# Designing a minibinder against an SRPBCC family protein

The target, an SRPBCC family protein from Algiphilus, posed a problem of mixed chemistry. Its site combined leucines, prolines and other nonpolar residues with lysines and an arginine, so a binder had to cover greasy surface without stranding charges away from water. No binding was measured for this account: every structure and outcome was computed.

Target sequence: MTDRPQHLGPLRLHFQANTRAPREAVFAFLADHDRFGTLFAPPFASKPGALIRRSATAPDGSDPNGIGSKRALRVAGLTMLEEVIVAYEPNHLIEYTATRGPIRNHLGRIVLEEDGHGGTHLDYRIWLDGKLPGLGALLGAQLKGALRGGWARAQRQLEAS

The starting binder, 63 residues long: MRVDFLDADFSAEQRRRLAEIVAREAARRRVSREFEAFIFYVLAGVFGGNERKAREILERFRR

Predicted complex (target, then binder):
């Protein structure tokens, strides 16, 4: 895949969670480019202009969220980050990397496995560097902070179905 | 259901120091509007949505 980096930056996030929600439901949520960003958009991040949404569908046509699909973070009309899906195994694996923005050597990897009791184990890792000294570490802190609340909300919604 | 991170968090003081380093470098390099908007988004997130603090940090090193 031409967009996948050959070298990864430091690991900035390694997040693990368990949920009673079935793997298919968890995967559908995480694969949806219009829903995924809510993991990292706590209440203050919902201020006008801060949006993470689909910016492209996968070219092969079989799954709009598959390899080659894209999402973008836009704030006040500015595209600040764009990511493309570079690995996609339904109900199991999503990997993505930045195609635009102030980060490099970036890969997000989401792995879902059944927990043996009808629920799901999530393992989520993000490697990245920032294009300025300190930016990568600071973004890592922001991602962790946002995800604590974001996953709690998503888990409640998924388990309530 | 438990949520775990395998990495330690930065303290509030460490995050402030990193924010100042990033803001100083952004000002020194005169980064694009898109880049600066991204930095503001990160700072606001790190400081719990405190947009005033994020703006103050970014502007500290501008002329």
């Amino acid at each position: 895949m031409t967009d996948r980096p050959q070298h990864l930056g430091p690991l900035r996030l390694h997040f693990q969670a368990n949920t009673r929600a079935p793997r298919e439901a968890v995967f559908a949520f995480l694969a949806d480019h219009d829903r995924f960003g809510t993991l990292f958009a706590p209440p203050f991040a919902s201020k006008p202009g801060a949006l993470i949404r689909r910016s492209a569908t996968a070219p092969d046509g079989s799954d709009p969220n598959g390899i080659g699909s894209k999402r973008a973070l836009r704030v006040a009309g500015l595209t600040m980050l764009e990511e493309v899906i570079v690995a996609y195994e339904p109900n199991h694996l999503i990997e993505y990397t930045a195609t635009r923005g102030p980060i490099r050597n970036h890969l997000g990897r989401i792995v879902l496995e059944e927990d043996g009791h009808g629920g799901t184990h999530l393992d989520y890792r993000i490697w990245l560097d920032g294009k300025l000294p300190g930016l990568g570490a600071l973004l890592g802190a922001q991602l962790k902070g946002a995800l604590r609340g974001g996953w709690a909300r998503a888990q409640r919604q998924l388990e309530a179905s | 259901m438990r949520v775990d991170f395998l990495d330690a968090d930065f303290s509030a003081e460490q995050r402030r120091r990193l924010a100042e380093i990033v803001a100083r470098e952004a000002a020194r390099r005169r980064v694009s509007r898109e880049f600066e908007a991204f930095i503001f988004y990160v700072l606001a997130g790190v400081f719990g949505g405190n947009e005033r603090k994020a703006r103050e940090i970014l502007e500290r090193f501008r002329r």

It met the target through its opening loop and helices. Each candidate was made from the current lead, initially this sequence, and compared with it. Replacements were always in the binder; the target's residues are labelled as such.

## Candidate 1

The replacements were F to Y at position 5 and E to K at position 34. Loop residue F5 had lain against target L13, F15, K144, L147 and R148, and E34, in helix 2, against target L78. I'd call the pair neutral for predicted binding, and the lead stood. Y5 only grazed target K144 and R148, while K34 hydrogen-bonded to the backbone of target T79 and met target M80. Gain and loss may have cancelled.

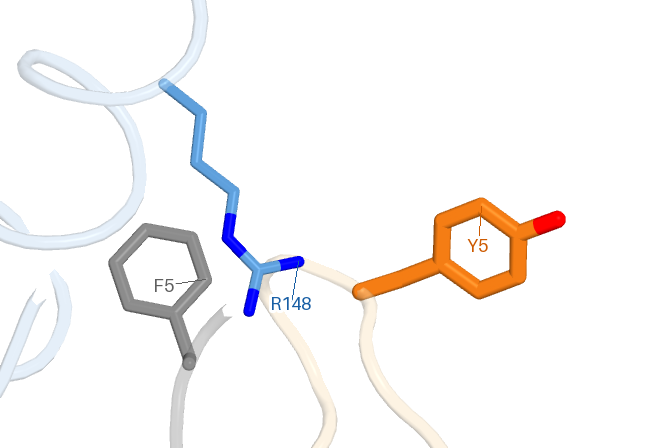
F to Y at position 5 near target R148, with the old binder overlaid on the new pose, the old side chain gray, the new orange and the target blue. Dashes in these pictures mark polar contacts in a single prediction; the description keeps to bonds found in a majority of the models.

## Candidate 2

Next came F to R at position 5, the same well-connected loop residue, and R to L at position 15, in helix 1, which had skimmed target L138 and A141. With these replacements the modelled interaction was reinforced, and this became the current lead. R5 made no lasting contact, and L15 was as peripheral as its predecessor. The contacts did not explain the gain, although leucine plausibly suited those nonpolar neighbours better.

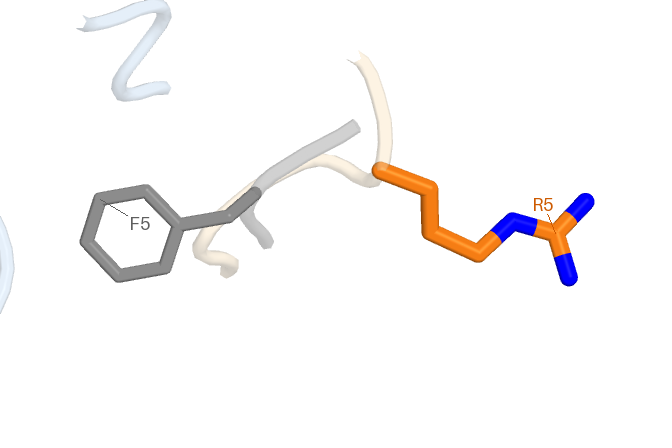
F to R at position 5, the old binder overlaid on the new pose, with no target residue near enough to draw.

## Candidate 3

This candidate carried D to A at position 7 and R to Q at position 29. The backbone of D7 had hydrogen-bonded to target K144, and R29, in helix 1, had rested on target L132. The variant was predicted to bind about as well, and was set aside. Both contacts survived, probably because neither needed a charged side chain. Binder L6 gained contacts with target L147 and R148, while binder D9 lost its salt bridge to the latter.

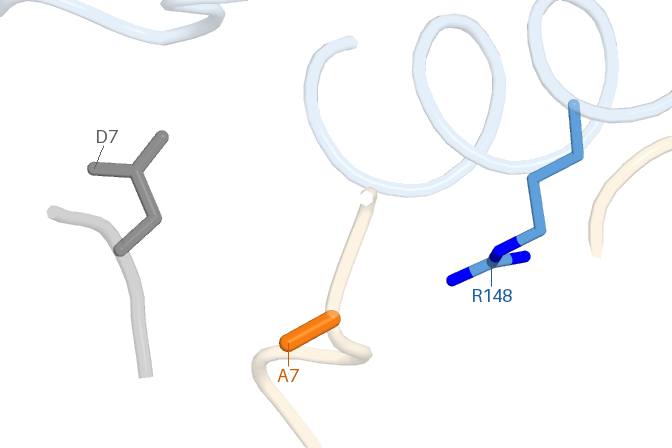
D to A at position 7 near target R148, the old binder overlaid on the new pose.

## Candidate 4

V to L at position 3 altered a loop residue without a stable partner, and V to A at position 46 altered a helix 2 residue seated on target L138 and Q142. I'd call this pair a loser for predicted binding. L3 found no partner either, and A46 hardly reached those two residues. The shorter side chain at 46 was the likelier cause.

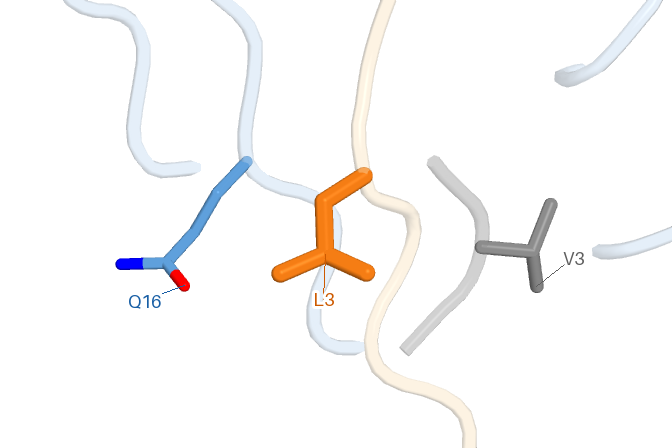
V to L at position 3 near target Q16, the old binder overlaid on the new pose.

## Candidate 5

Here V to H at position 22 accompanied R to K at position 29. In helix 1, V22 had nestled against target G134, L135 and L138, and R29 against target L132. Together they severely undermined the computed interaction, and no reliable complex emerged. A polar ring among leucines seemed more suspect than an exchange of basic residues.

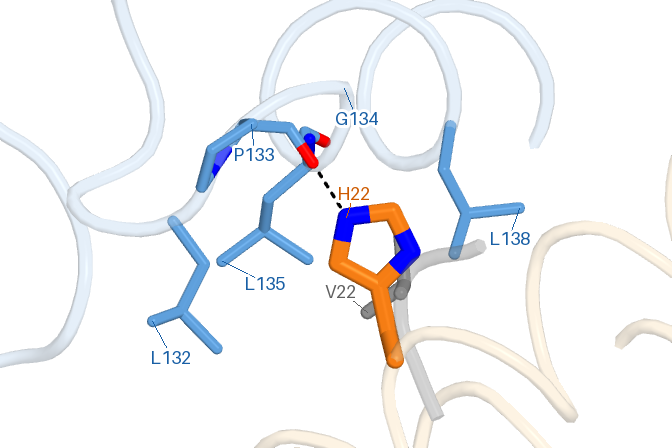
V to H at position 22 beside target L132, P133, G134, L135 and L138.

## Candidate 6

L to A at position 6, where the loop had brushed target H14, was combined with R to K at position 29, beside target L132. The variant was expected to be about as able to bind, so the lead stayed. A6 met target L11, and K29 kept a faint touch on target L132. Lysine's tolerance here strengthened the suspicion against H22 in candidate 5.

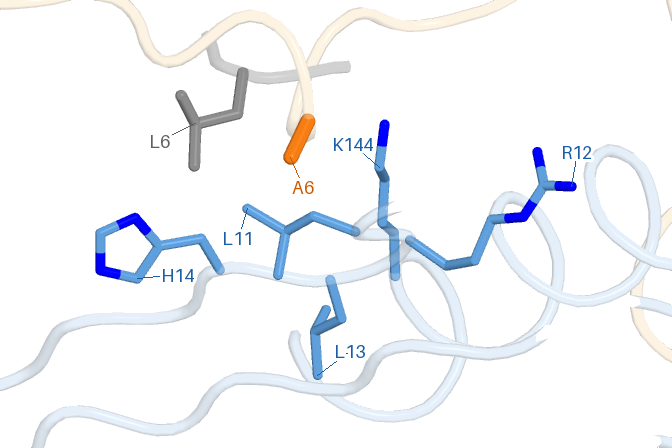
L to A at position 6 near target L11, R12, L13, H14 and K144.

## Candidate 7

The replacements were D to E at position 7, whose backbone had bonded to target K144, and R to V at position 29, which had leaned on target L132. I'd call them neutral in the predictions, and neither was kept. E7 had no persistent contact, V29 scarcely met target L132, and binder E51 gained a salt bridge to target K47. The weakened contacts were apparently dispensable, or compensated.

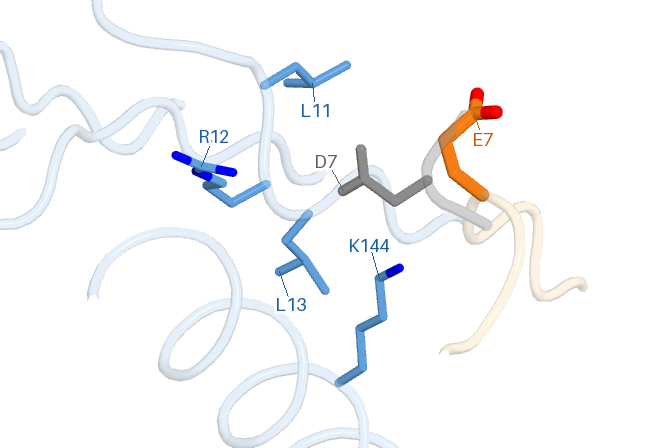
D to E at position 7 near target L11, R12, L13 and K144.

## Candidate 8

L to F at position 15 came with L to G at position 43, in helix 2. Both leucines had only skirted target L138, with L15 also near target A141. The pair badly undermined the predicted interaction, leaving no trustworthy arrangement. Such light contacts could hardly explain it; glycine may have destabilised helix 2, or the ring may have crowded its neighbours.

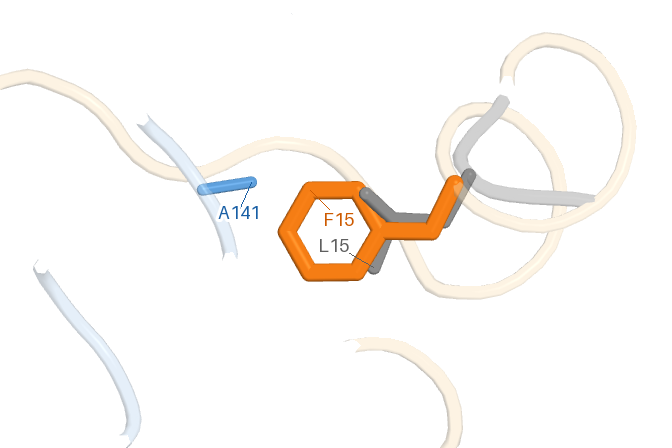
L to F at position 15 near target A141.

## Candidate 9

This candidate had V to M at position 22 and E to M at position 51. V22 had covered target G134, L135 and L138, while E51, in helix 3, had grazed target S46. The variant was modelled as about equally able to bind, and the lead was unchanged. M22 lay on target L132, L135 and L138, and M51 reached target F44, though binder L18 and V31 lost some packing. Flexible, nonpolar methionine seemingly fitted where histidine had not.

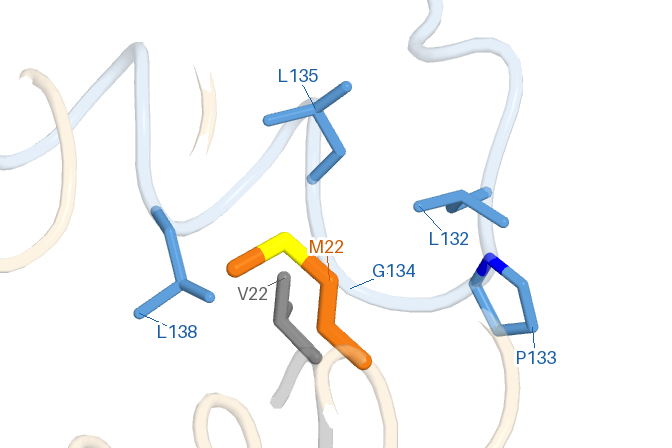
V to M at position 22 beside target L132, P133, G134, L135 and L138.

## Candidate 10

V to Q at position 22, again facing target G134, L135 and L138, was paired with Y to M at position 41. Y41, in helix 2, had contacted target F44 and L73 and hydrogen-bonded to the backbone of target F40. I'd call the pair a heavy loser for predicted binding. No dependable complex was found. Burying an amide among leucines, removing the tyrosine, or both could have been responsible.

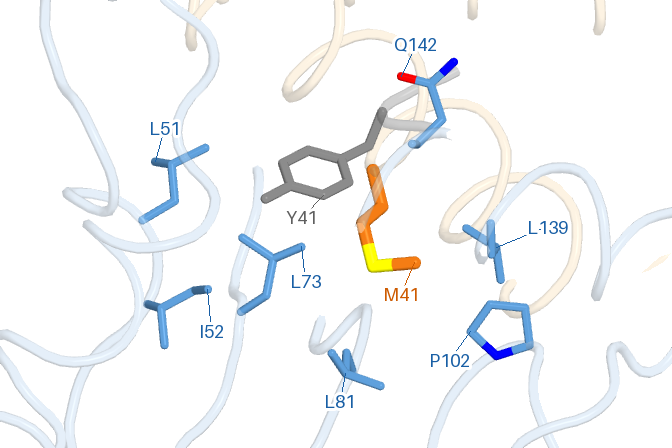
Y to M at position 41 with target L51, I52, L73, L81, P102, L139 and Q142.

## Candidate 11

The replacements were L to Q at position 15, at the fringe of target L138 and A141, and V to I at position 42, where helix 2 had pressed on target L138, L139 and Q142. Due to these, the modelled interaction was undermined. Q15 settled against target L138 and A141 and hydrogen-bonded to target Q142. However, I42 lost target Q142, and binder V22 lost target L138. The larger isoleucine may have disturbed a close fit that a new hydrogen bond could not repay.

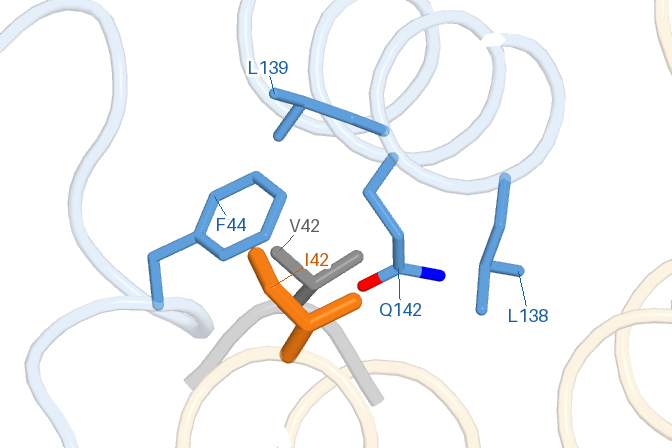
V to I at position 42 beside target F44, L138, L139 and Q142.

## Candidate 12

M to L at position 1, a terminus without regular contacts, joined L to I at position 18, which had lain on target G134, A137 and L138 from helix 1. The variant was predicted to bind about as well, and was not adopted. L1 stayed free and I18 lost target A137, while binder A19 picked up target L138. The isomer probably preserved enough nonpolar cover.

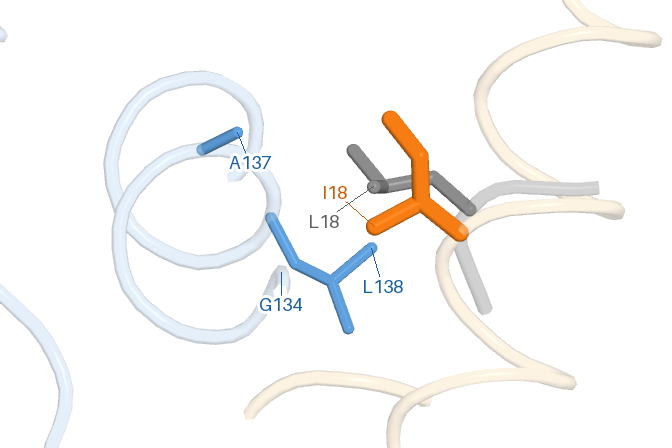
L to I at position 18 beside target G134, A137 and L138.

## Candidate 13

Here the replacements were D to Y at position 7 and Y to V at position 41. D7 had offered its backbone to target K144, and Y41 had engaged target F40, F44 and L73. I'd call this a major loser for computed binding, with no credible placement of the binder. Since position 7 had tolerated other replacements, suspicion fell on valine, which lacked tyrosine's reach and hydroxyl.

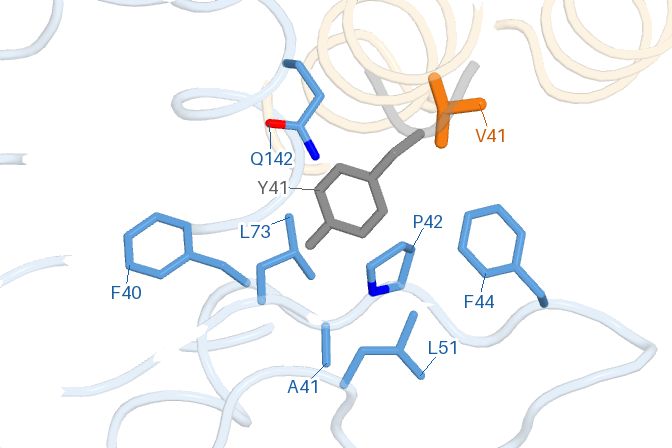
Y to V at position 41, overlaid on the earlier pose, with target F40, F44, L73 and Q142 among its neighbours.

## Candidate 14

D to P at position 9 accompanied I to K at position 39. Loop residue D9 had formed salt bridges with target K144 and R148, and I39, in helix 2, had brushed target L132. The predicted interaction was sharply undermined, and the binder found no convincing position. Proline removed an acid and constrained the loop, while lysine brought charge toward nonpolar surface; either might have done the damage.

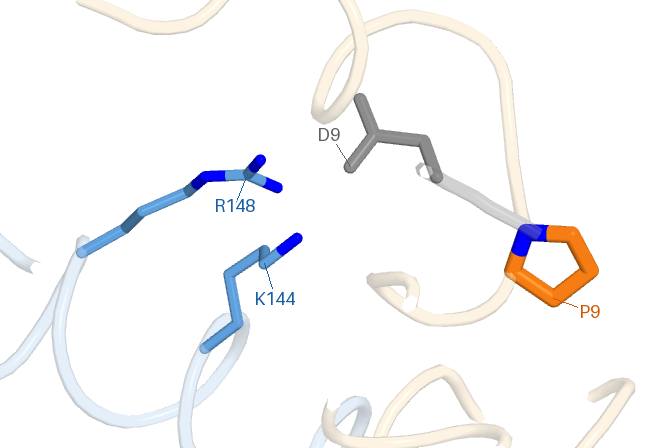
D to P at position 9, overlaid on the earlier pose, near target K144 and R148.

## Candidate 15

The replacements, both in helix 2, were F to D at position 35 and L to M at position 43. F35 had spanned target P102, K131, L132 and L135, whereas L43 had just reached target L138. The variant was predicted to be better able to bind, and became the current lead.

D35 retained only target P102, and M43 remained marginal. Elsewhere, binder I39 settled on target L135, binder R29 hydrogen-bonded to the backbone of target K131, and binder D9 lost its salt bridge to target R148. Removing the ring may have let the helices seat better, but neither replacement was tested alone.

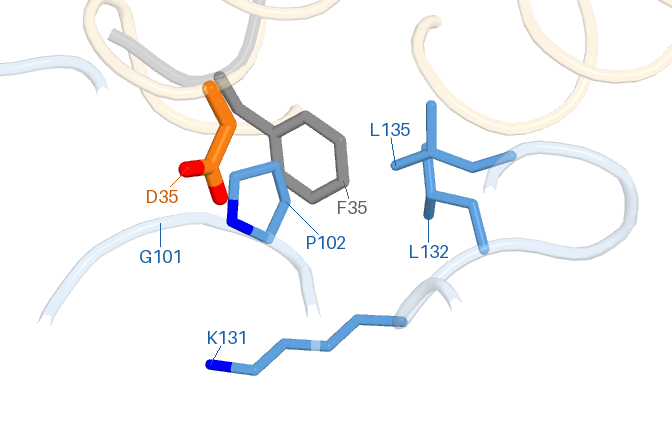
F to D at position 35 beside target G101, P102, K131, L132 and L135.

## Candidate 16

V to Y at position 3, which had skimmed target F15, came with Y to I at position 41, which had rested on target F44, L73 and M80. I'd call the pair a substantial loser for predicted binding. The complex could not be modelled reliably. Position 3 was peripheral, so losing the tyrosine at 41 again seemed the likelier cause.

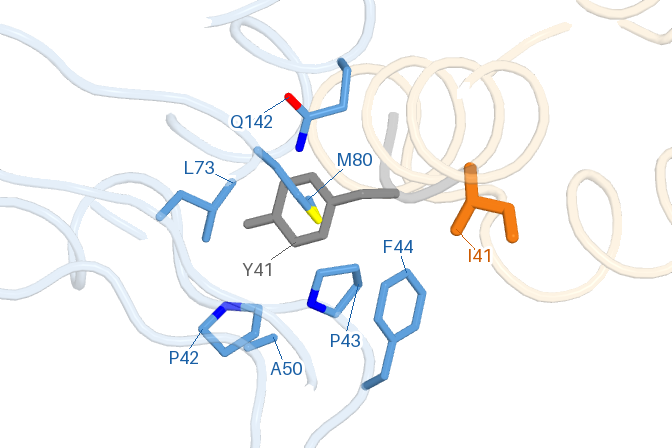
Y to I at position 41, overlaid on the earlier pose, with target F44, L73 and M80 among its neighbours.

## Candidate 17

This candidate combined A to P at position 37 with Y to F at position 41. Both helix 2 residues had touched target M80, and Y41 also target F44 and L73. With these replacements the computed interaction was greatly undermined. Both positions kept their partners, P37 adding target L78 and F41 target V75, but the contacts that binder R29 and I39 had gained in candidate 15 disappeared. Proline may have distorted the helix, or the tyrosine hydroxyl may have mattered.

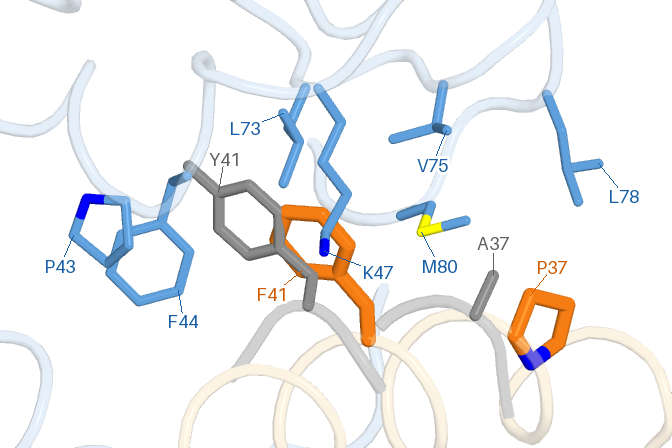
Y to F at position 41 and A to P at position 37, with target F44, L73, V75, L78 and M80 among their neighbours.

## Candidate 18

A to Y at position 19 was paired with R to W at position 29, both in helix 1. A19 had touched target L138, and R29 had rested on target L132 while bonding to the backbone of target K131. The variant was expected to be far less able to bind, and gave no reliable complex. One or both large rings probably lacked room.

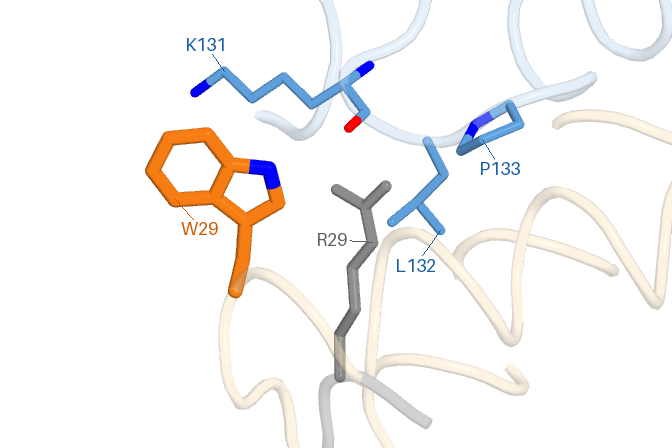
R to W at position 29, overlaid on the earlier pose, beside target K131, L132 and P133.

## What the predictions favored

Candidate 15 was the best design overall: MRVDRLDADFSAEQLRRLAEIVAREAARRRVSREDEAFIFYVMAGVFGGNERKAREILERFRR

It carried F to R at position 5, R to L at position 15, F to D at position 35 and L to M at position 43. Its interface was modelled with confidence, and its predicted binding was far better than the starting design's.

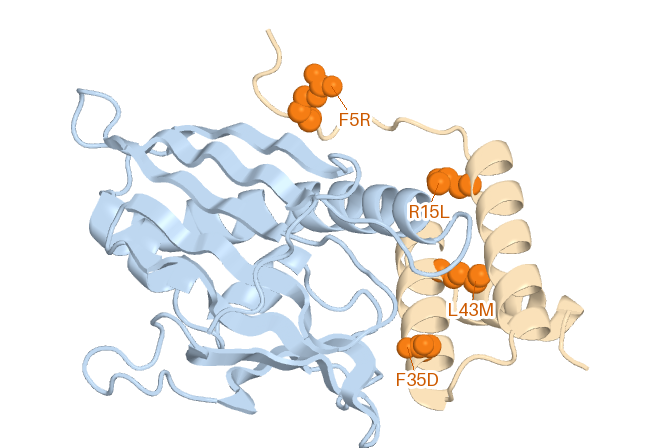
The final complex, with the target pale blue, the binder pale orange and side chains differing from the start as orange spheres.

The predictions favored nonpolar side chains at binder positions 18, 22, 39, 42 and 46, covering target G134 to Q142, especially its leucines. Valine or methionine served at 22, and valine fared best at 42 and 46. Binder F38 and Y41 covered target L73 and M80, with F38 also reaching target L81, P102 and L139, and Y41 target F44. F38 was never varied, while every candidate lacking Y41 fared far worse, though each carried a second replacement.

Around this core, binder L6 lay on target F15, K144, L147 and R148, and binder D9 paired with target K144. Positions 7 and 29 tolerated several nonaromatic residues, and neither 5 nor 35 needed its phenylalanine. With the same caution about paired replacements, the predictions argued against polar residues at 22 or 39, glycine or proline within helix 2, proline at 9, and large rings at 15, 19 or 29.